Biochemist: What is the target, and where does the binder sit?

Structural biologist: The target is VapD, a bacterial endoribonuclease. An antibody Fv is modelled across several of its strands, a neighbouring helix and the surrounding loops. Nothing here is measured: the structures are predictions, and each effect comes from comparing computed interfaces.

Biochemist: The target sequence is: MAAAGLKGELAMAKYAIAFDLDTDTLSKTYTGNSHTNAYTDIKNTLEKYGFIRQQGSVYFGNETVDAVKTVMAARKLASKYEWFEPSVRDIRMLRIEDDNDLMVAFRDDD

The starting Fv, numbered sequentially along each chain, is: VH: QVQLVQSGAEVKKPGASVKVSCKAFGYTFKYHPMHWVRQAPGQGLEWVGWIFPISDQKRYAQKFQGRVTMTRDTSISTAYMELSRLRSDDTAVYYCARVGLSTGGGLDSWGQGTMVTVSS VL: DIQMTQSPSSVSASVGDRVTIACQASQYVDNALNWYQQRPGKAPQLLIYAASRLQSGVPSRFSGSGSGTDFTLTINSLQPEDFATYYCQQDLTDFSTFGGGTKLEIK

Modelled complex:
């Protein structure tokens, strides 16, 4: 299904990345004018890997994102931005499991 | 169809706590961040915070730090917001709202709101 | 915190008019800007996300533009159901903020 990402339900998403930024640490380690610009940097990097932002720290992969690409995206954030690793308390790859409604199967015997 | 159904109106005295519930229908609850937004009578929208149900990750607006707790029970697809040490200026309608997966953080479904009245 | 300033705070207009509502962020928010419509006594409804993307089911007379710090909601050819309050919201950071709202009233 070439065009359908997670546009309504989770049928096509496979992975999410969620991280816990320590905003106090971030404000001390970020080198730009305002530490809120770190969220722009994260957004720009993760979008190039096919992630769609849900929050500043929660991103869902489109249909092209697998586990390898998720790890590569996390590593890219850490290598590209000196402030990222010190400011992250926790970072997780979340596998999105299928959660299908079986009531449809009861109706398929037309 | 997505639906968010909130608990009923509450009347509280200053110093008390309130816990508002938000039950989700028609989608996979744990994969959508849930926001809480309040609106005092005649005023604008004020963001309270969000919770990501699958991970229990959460953030609160600075003015509510130390007074608000957001929780969820994924087994019944329900989010909760508890506000403690209530004062009269906490009187507001409290909304839950979910993030749509394709809407870039946009809140694409809202609960009906819960009126919390704090009277001295 | 990123502050969102809406202008005007209220506007009177007639059915058929074109209305433009402005929203300014105190810091760069890229395109992470949403617009909501709230009718009296109702919950808000998402109109525009990602600054310019129209939410499903929203009439094409609504449009959003801008990026960075300056954003605009435009309503072409106002209809009676458009008389409501409009809010912008930034969601770039983990700490979202709403604008103060713009009340659109019938002239």
């Amino acid at each position: 299904m070439a065009a359908a990402g997670l546009k309504g339900e989770l049928a096509m998403a496979k992975y999410a990345i969620a991280f816990d930024l320590d905003t106090d640490t971030l404000s001390k380690t970020y080198t730009g004018n305002s530490h809120t610009n770190a969220y722009t940097d994260i957004k720009n990097t993760l979008e190039k890997y096919g992630f769609i932002r849900q929050q500043g720290s929660v991103y869902f992969g489109n249909e092209t994102v697998d586990a390898v690409k998720t790890v590569m995206a996390a590593r890219k954030l850490a290598s590209k931005y000196e402030w990222f690793e010190p400011s992250v308390r926790d970072i997780r790859m979340l596998r999105i499991e299928d959660d299908n409604d079986l009531m449809v199967a009861f109706r398929d015997d037309d | 169809q997505v639906q968010l159904v909130q608990s009923g109106a509450e009347v509280k005295k200053p110093g008390a706590s309130v816990k508002v519930s938000c039950k989700a229908f028609g989608y996979t609850f744990k994969y959508h961040p849930m926001h809480w937004v309040r609106q005092a009578p005649g005023q604008g929208l004020e963001w309270v915070g969000w919770i990501f149900p699958i991970s229990d990750q959460k953030r609160y607006a600075q003015k509510f730090q130390g007074r608000v707790t957001m929780t969820r029970d994924t087994s019944i697809s329900t989010a909760y917001m508890e506000l403690s040490r209530l004062r009269s200026d906490d009187t507001a309608v409290y909304y839950c709202a979910r993030v749509g997966l394709s809407t870039g953080g946009g809140l694409d479904s809202w609960g009906q709101g819960t009126m919390v009245t704090v009277s001295s | 915190d990123i502050q969102m300033t809406q202008s005007p705070s209220s506007v009177s207009a007639s059915v058929g008019d074109r209305v433009t509502i402005a929203c300014q962020a105190s810091q760069y928010v890229d395109n992470a800007l949403n617009w909501y419509q709230q009718r009296p006594g109702k919950a808000p409804q998402l109109l525009i996300y990602a600054a310019s993307r129209l939410q499903s089911g929203v009439p094409s007379r609504f449009s959003g533009s801008g990026s960075g710090t300056d954003f605009t909601l435009t309503i072409n050819s106002l209809q009676p159901e458009d008389f409501a309050t409009y809010y912008c919201q930034q969601d770039l950071t983990d700490f979202s903020t709403f604008g103060g709202g713009t009340k659109l009233e019938i002239k």

What happens with VH L101P and VL D94E?

Structural biologist: Computed binding goes down, so the starting design remains the current lead. VH Pro101 keeps the backbone hydrogen bond to target Gln54 but loses leucine's packing against Leu10 and Phe60. VL Asp94 hydrogen bonds to target Gly56 and Ser57, whereas the longer glutamate bonds to Tyr39 and approaches Asp20, which may repel it. VH His35 and Trp50 also lose their hydrogen bonds to target Gln55.

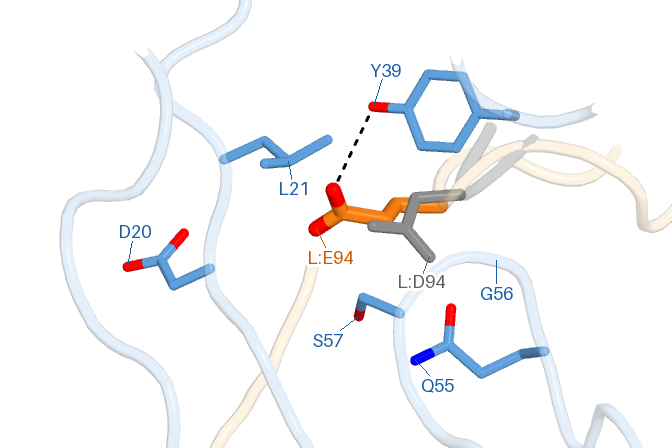
VL D94E near target Asp20, Tyr39 and Ser57, with the old side chain gray, the new one orange and target residues blue. Only one of the repeated predictions is pictured each time, with dashes for its possible hydrogen bonds; the text follows the consensus of the predictions, so the two can differ.

Biochemist: And VH L101P and G104F with VL D94E?

Structural biologist: That is a large predicted loss. VH Gly104 originally bonds to target Arg53 through its backbone. Adding phenylalanine seems to compound the other two substitutions, but without a reliable pose the new contacts are unknown.

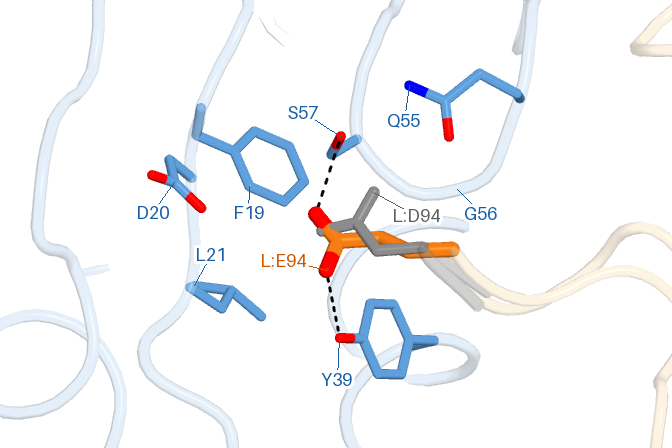
VL D94E beside target Asp20, Gly56 and Ser57.

Biochemist: What about VH L101I with VL Q27T?

Structural biologist: Computed binding is essentially unchanged, and neither is kept. VH Ile101 retains the backbone bond to target Gln54 without leucine's packing. VL Thr27 only grazes target Thr36, where glutamine bonds to both Ser34 and Thr36. Those lost contacts appear dispensable.

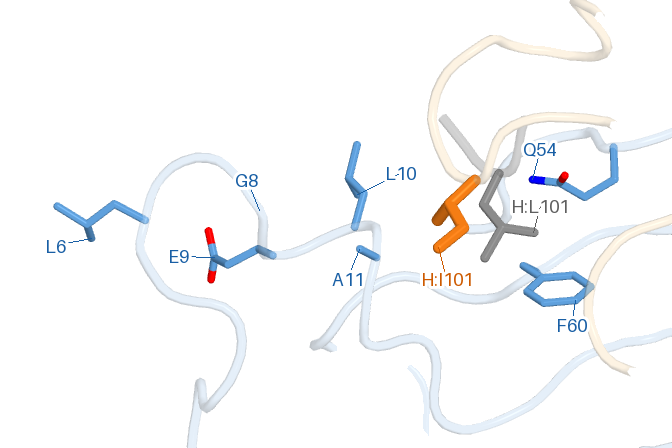
VH L101I near target Leu10, Gln54 and Phe60.

Biochemist: How about VH L101P and S102G with VL D94E?

Structural biologist: This variant is predicted to bind far worse and cannot be placed confidently. VH Ser102 has no steady target contact to lose, so glycine beside proline may instead unsettle CDR-H3.

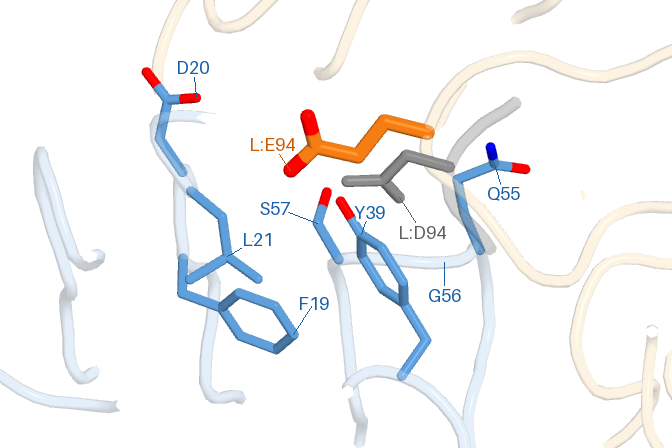
VL D94E with target Tyr39, Gln55, Gly56 and Ser57.

Biochemist: What does VL N31Y do?

Structural biologist: Computed binding goes down sharply. VL Asn31 hydrogen bonds to Lys43 on the target helix. No dependable pose emerges for tyrosine, whose ring may be too bulky for this polar spot.

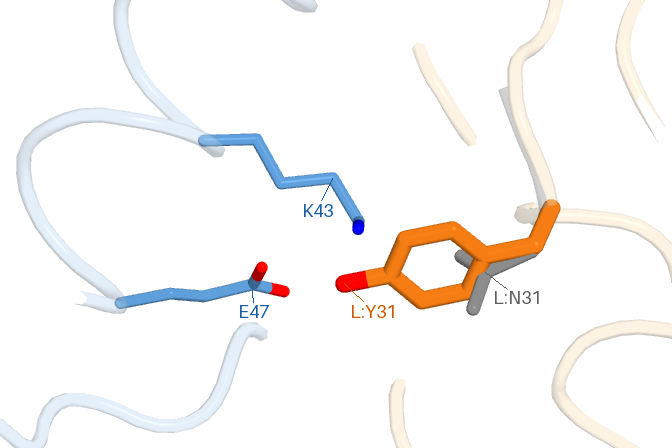
VL N31Y overlaid on the earlier pose, near target Lys43 and Glu47.

Biochemist: And VH T28W and W50S with VL L92N?

Structural biologist: Together they are predicted to diminish binding greatly, leaving the pose uncertain. In the current lead, VH Thr28 skims target Asp99, VH Trp50 rests against target Gln55 and Val58, and VL Leu92 against target Tyr39. Small polar replacements at the latter two plausibly remove packing, though no substitution is isolated.

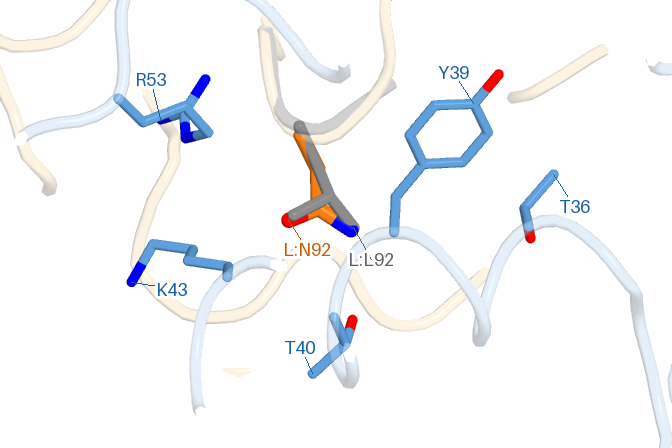
VL L92N overlaid on the earlier pose, near target Thr36, Tyr39 and Arg53.

Biochemist: What about VL T93I with VL D94P?

Structural biologist: The predicted loss is large, with no trustworthy pose. In CDR-L3, Thr93 lies against target Thr36 and Tyr39, while Asp94 holds the target's Gly56 and Ser57. Proline cannot supply aspartate's side-chain hydrogen bonds and restricts the backbone, although isoleucine may also contribute.

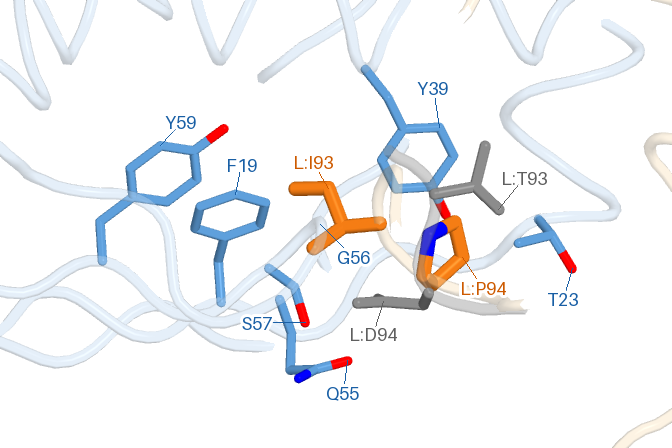
VL T93I and D94P overlaid on the earlier pose, near target Tyr39, Gly56 and Ser57.

Biochemist: How do VH W50N, F52Q and G105Y fare?

Structural biologist: Computed binding falls steeply, and the placement is unresolved. VH Trp50 and Phe52 normally cover target Val58, with Phe52 also reaching target Phe60 and Leu94. Amides probably cover this hydrophobic strand surface poorly. Tyrosine also adds bulk where VH Gly105 brushes target Arg53 and Gln54.

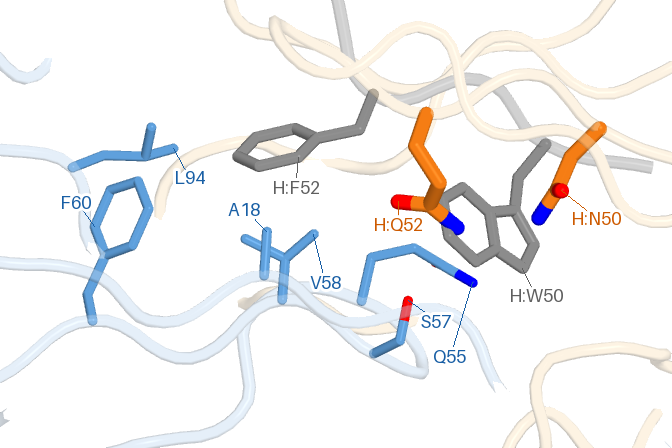
VH F52Q and W50N near target Gln55, Val58, Phe60 and Leu94.

Biochemist: And VH G104F alone?

Structural biologist: It is predicted to bind worse, so the starting design is still the current lead. The backbone bond to target Arg53 survives, and the ring adds packing against target Ile52. These contacts do not explain the loss.

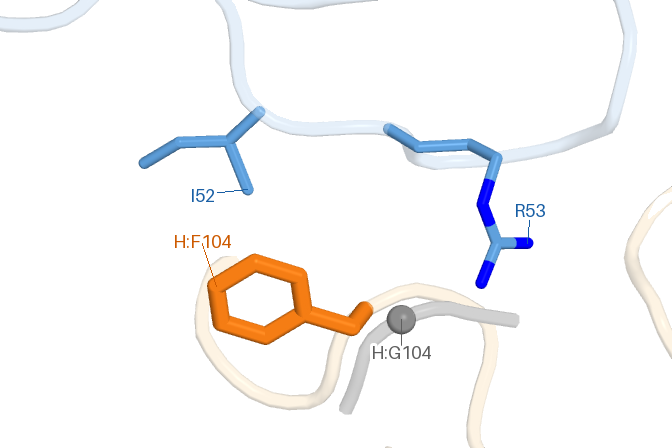
VH G104F beside target Ile52 and Arg53.

Biochemist: What about VH P33I with VL D30S?

Structural biologist: Computed binding goes up, and this variant becomes the current lead. VH Pro33 contacts target Gln54 and Gln55, whereas isoleucine packs against Gln54 and hydrophobic Val58. It also makes a backbone bond to target Gln54, perhaps using the amide hydrogen that proline lacks. VL Ser30 replaces a salt bridge to target Lys43 with a hydrogen bond and packing, while VH Trp50 loses its bond to target Gln55. Either substitution could account for the gain.

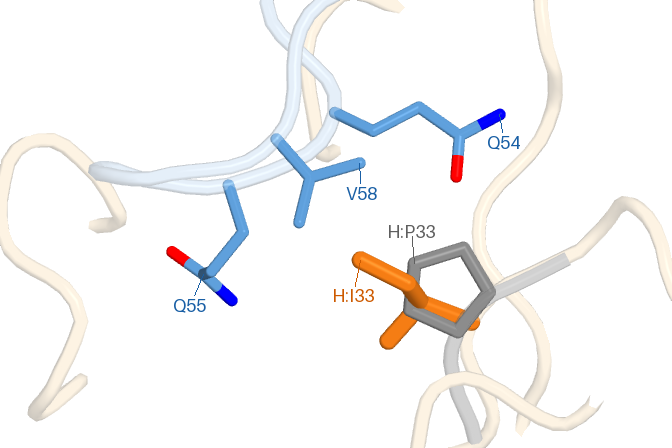
VH P33I with target Gln54, Gln55 and Val58.

Biochemist: On that background, what does VL D94S do?

Structural biologist: It brings a large predicted loss. Aspartate's bonds to target Gly56 and Ser57 give way to a backbone bond to Gln55. VH His35 and Gln57 lose their hydrogen bonds too, despite new contacts elsewhere. Since glutamate also loses the loop bonds, aspartate's particular reach and charge seem to position the interface.

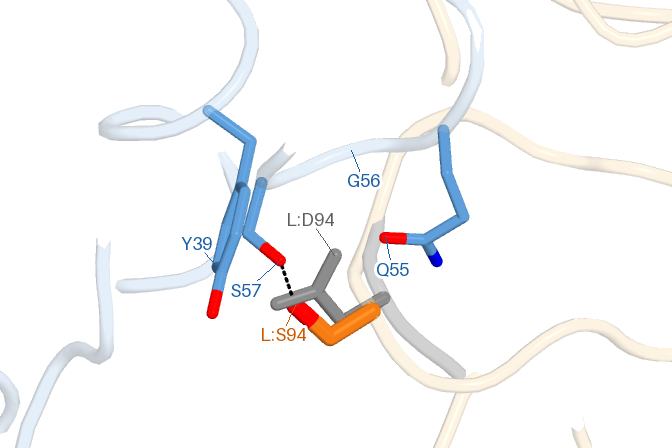
VL D94S near target Gln55, Gly56 and Ser57.

Biochemist: And VH G105W?

Structural biologist: The variant is predicted to bind much worse and has no reliable pose. Glycine only brushes target Arg53 and Gln54, so its value may lie in taking up little room or letting CDR-H3 bend.

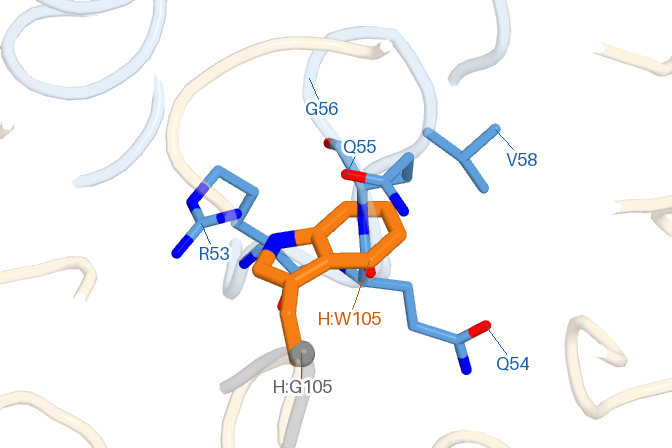
VH G105W overlaid on the earlier pose, near target Arg53, Gln54 and Gln55.

Biochemist: How about VH G104K with VL F95P?

Structural biologist: Computed binding drops a long way, and the new contacts cannot be assigned. VH Gly104 bonds to target Arg53, and VL Phe95 leans on target Thr23. Lysine might be repelled by that arginine, or proline might distort CDR-L3.

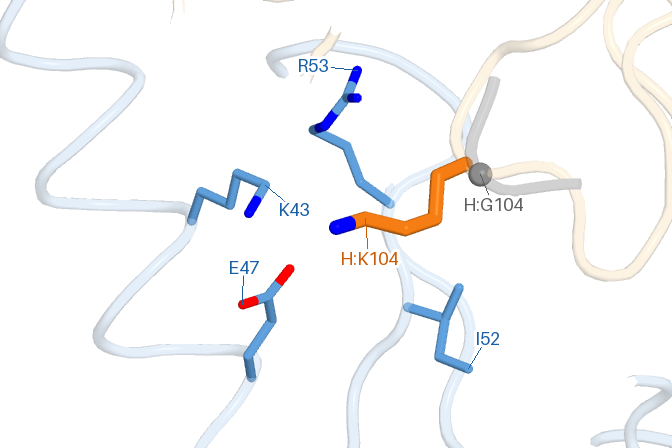
VH G104K overlaid on the earlier pose, near target Lys43, Glu47 and Arg53.

Biochemist: What happens with VH Y31V?

Structural biologist: Predicted binding stays about level, so the current lead keeps tyrosine. Valine retains packing against target Ile96 but gives up contacts with Met12 and Phe60 and hydrogen bonds to Gln54 and Glu97. VL Thr93 gains a backbone bond to target Gln55. The aromatic ring appears optional.

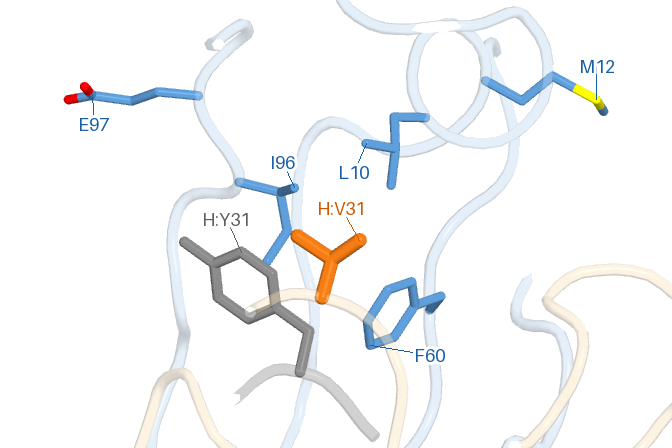
VH Y31V near target Met12, Phe60, Ile96 and Glu97.

Biochemist: And VH G104Q?

Structural biologist: It is predicted to boost binding and joins the current lead. Glutamine makes the same backbone bond to target Arg53 as glycine, so the contacts leave the gain unexplained. A flexible, neutral, polar side chain may suit this spot better than phenylalanine or lysine.

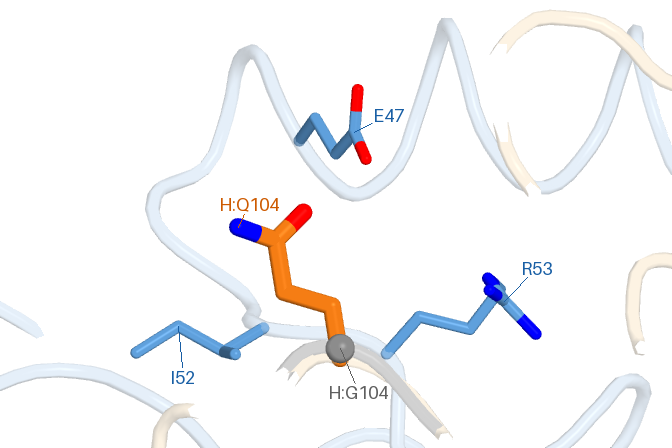
VH G104Q beside target Glu47, Ile52 and Arg53.

Biochemist: What about VH Y31Q and R59Y with VL F95Y?

Structural biologist: That is a predicted gain, and all three are carried forward. VH Gln31 preserves tyrosine's packing against target Ile96 and its bond to the Glu97 backbone. VH Tyr59 trades a salt bridge with target Asp20 for a hydrogen bond. VL Tyr95 loses a faint contact with target Thr23, and VL Thr93 gains a backbone bond to target Gln55. Both new VH side chains can donate hydrogen bonds, which suits those oxygen partners, but the credit cannot be divided.

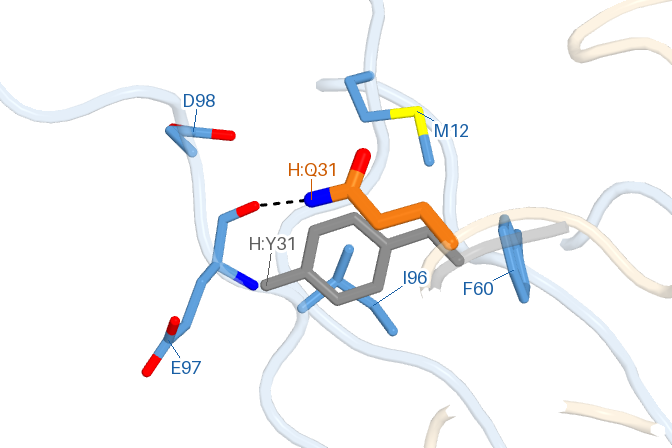
VH Y31Q near target Phe60, Ile96 and Glu97.

Biochemist: How does VH G105D with VL L92F fare?

Structural biologist: Computed binding goes down heavily, with no settled pose. Aspartate adds size and charge where glycine skims target Arg53 and Gln54, and phenylalanine may crowd target Tyr39 where leucine fits. Either could be responsible.

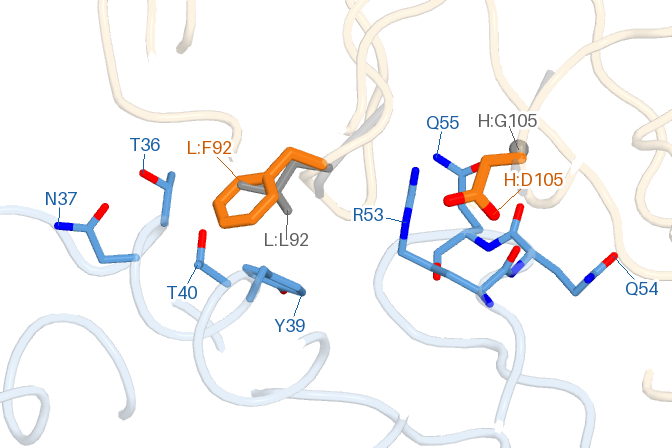
VL L92F and VH G105D overlaid on the earlier pose, near target Tyr39, Arg53 and Gln54.

Biochemist: And VH Q57V with VH V99Q?

Structural biologist: The pair is predicted to diminish binding greatly and is not kept. VH Gln57 bonds to target Ser57 and the Phe19 backbone, whereas valine hardly reaches Phe19. VH Gln99 keeps the packing against target Gln54 and adds bonds to Gln54 and Gln55, and other contacts appear nearby. Those apparently fail to compensate, or burying a polar amide carries its own cost.

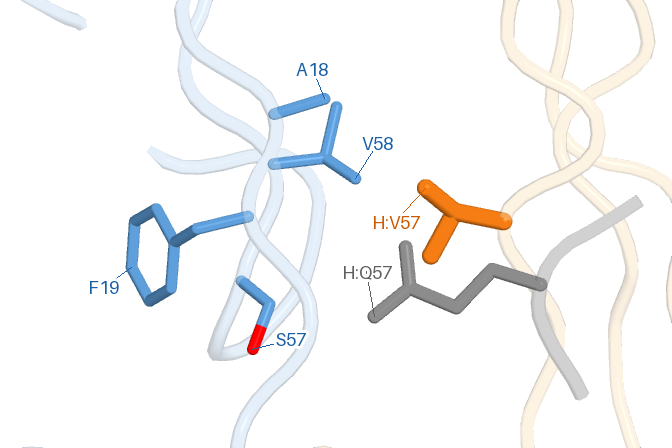
VH Q57V near target Ala18, Phe19 and Ser57.

Biochemist: Which design is best overall?

Structural biologist: The one carrying VH Y31Q, P33I, R59Y and G104Q with VL D30S and F95Y. It is predicted to bind far better than the start, with a confidently modelled interface.

Its sequence is: VH: QVQLVQSGAEVKKPGASVKVSCKAFGYTFKQHIMHWVRQAPGQGLEWVGWIFPISDQKYYAQKFQGRVTMTRDTSISTAYMELSRLRSDDTAVYYCARVGLSTQGGLDSWGQGTMVTVSS VL: DIQMTQSPSSVSASVGDRVTIACQASQYVSNALNWYQQRPGKAPQLLIYAASRLQSGVPSRFSGSGSGTDFTLTINSLQPEDFATYYCQQDLTDYSTFGGGTKLEIK

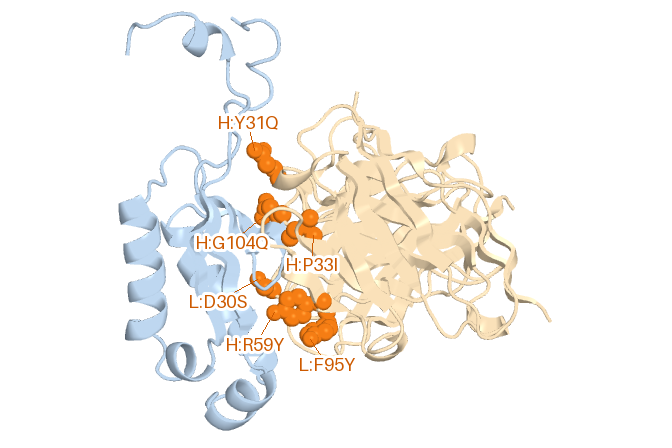
The whole final complex, with the target pale blue, the binder pale orange and side chains that differ from the start as orange spheres.

Biochemist: So what does this target want from a binder?

Structural biologist: The predictions favor precise polar contacts around target Gly56 and Ser57, most clearly from VL Asp94 and probably from VH Gln57. Beside them, they favor hydrophobic cover over target Val58 and Phe60 from VH Ile33, Trp50 and Phe52, though that evidence comes from combined substitutions. Along the helix, small polar VL Ser30 and Asn31 meet target Lys43, and VL Leu92 fits against target Tyr39.

Neutral polar side chains suit VH positions 31 and 104, and VH Tyr59 offers a hydrogen bond to target Asp20. The predictions argue against bulk at VH Gly105 or VL Asn31, phenylalanine at VH position 104, replacing VL Asp94 and, less certainly, putting proline into either CDR3 loop.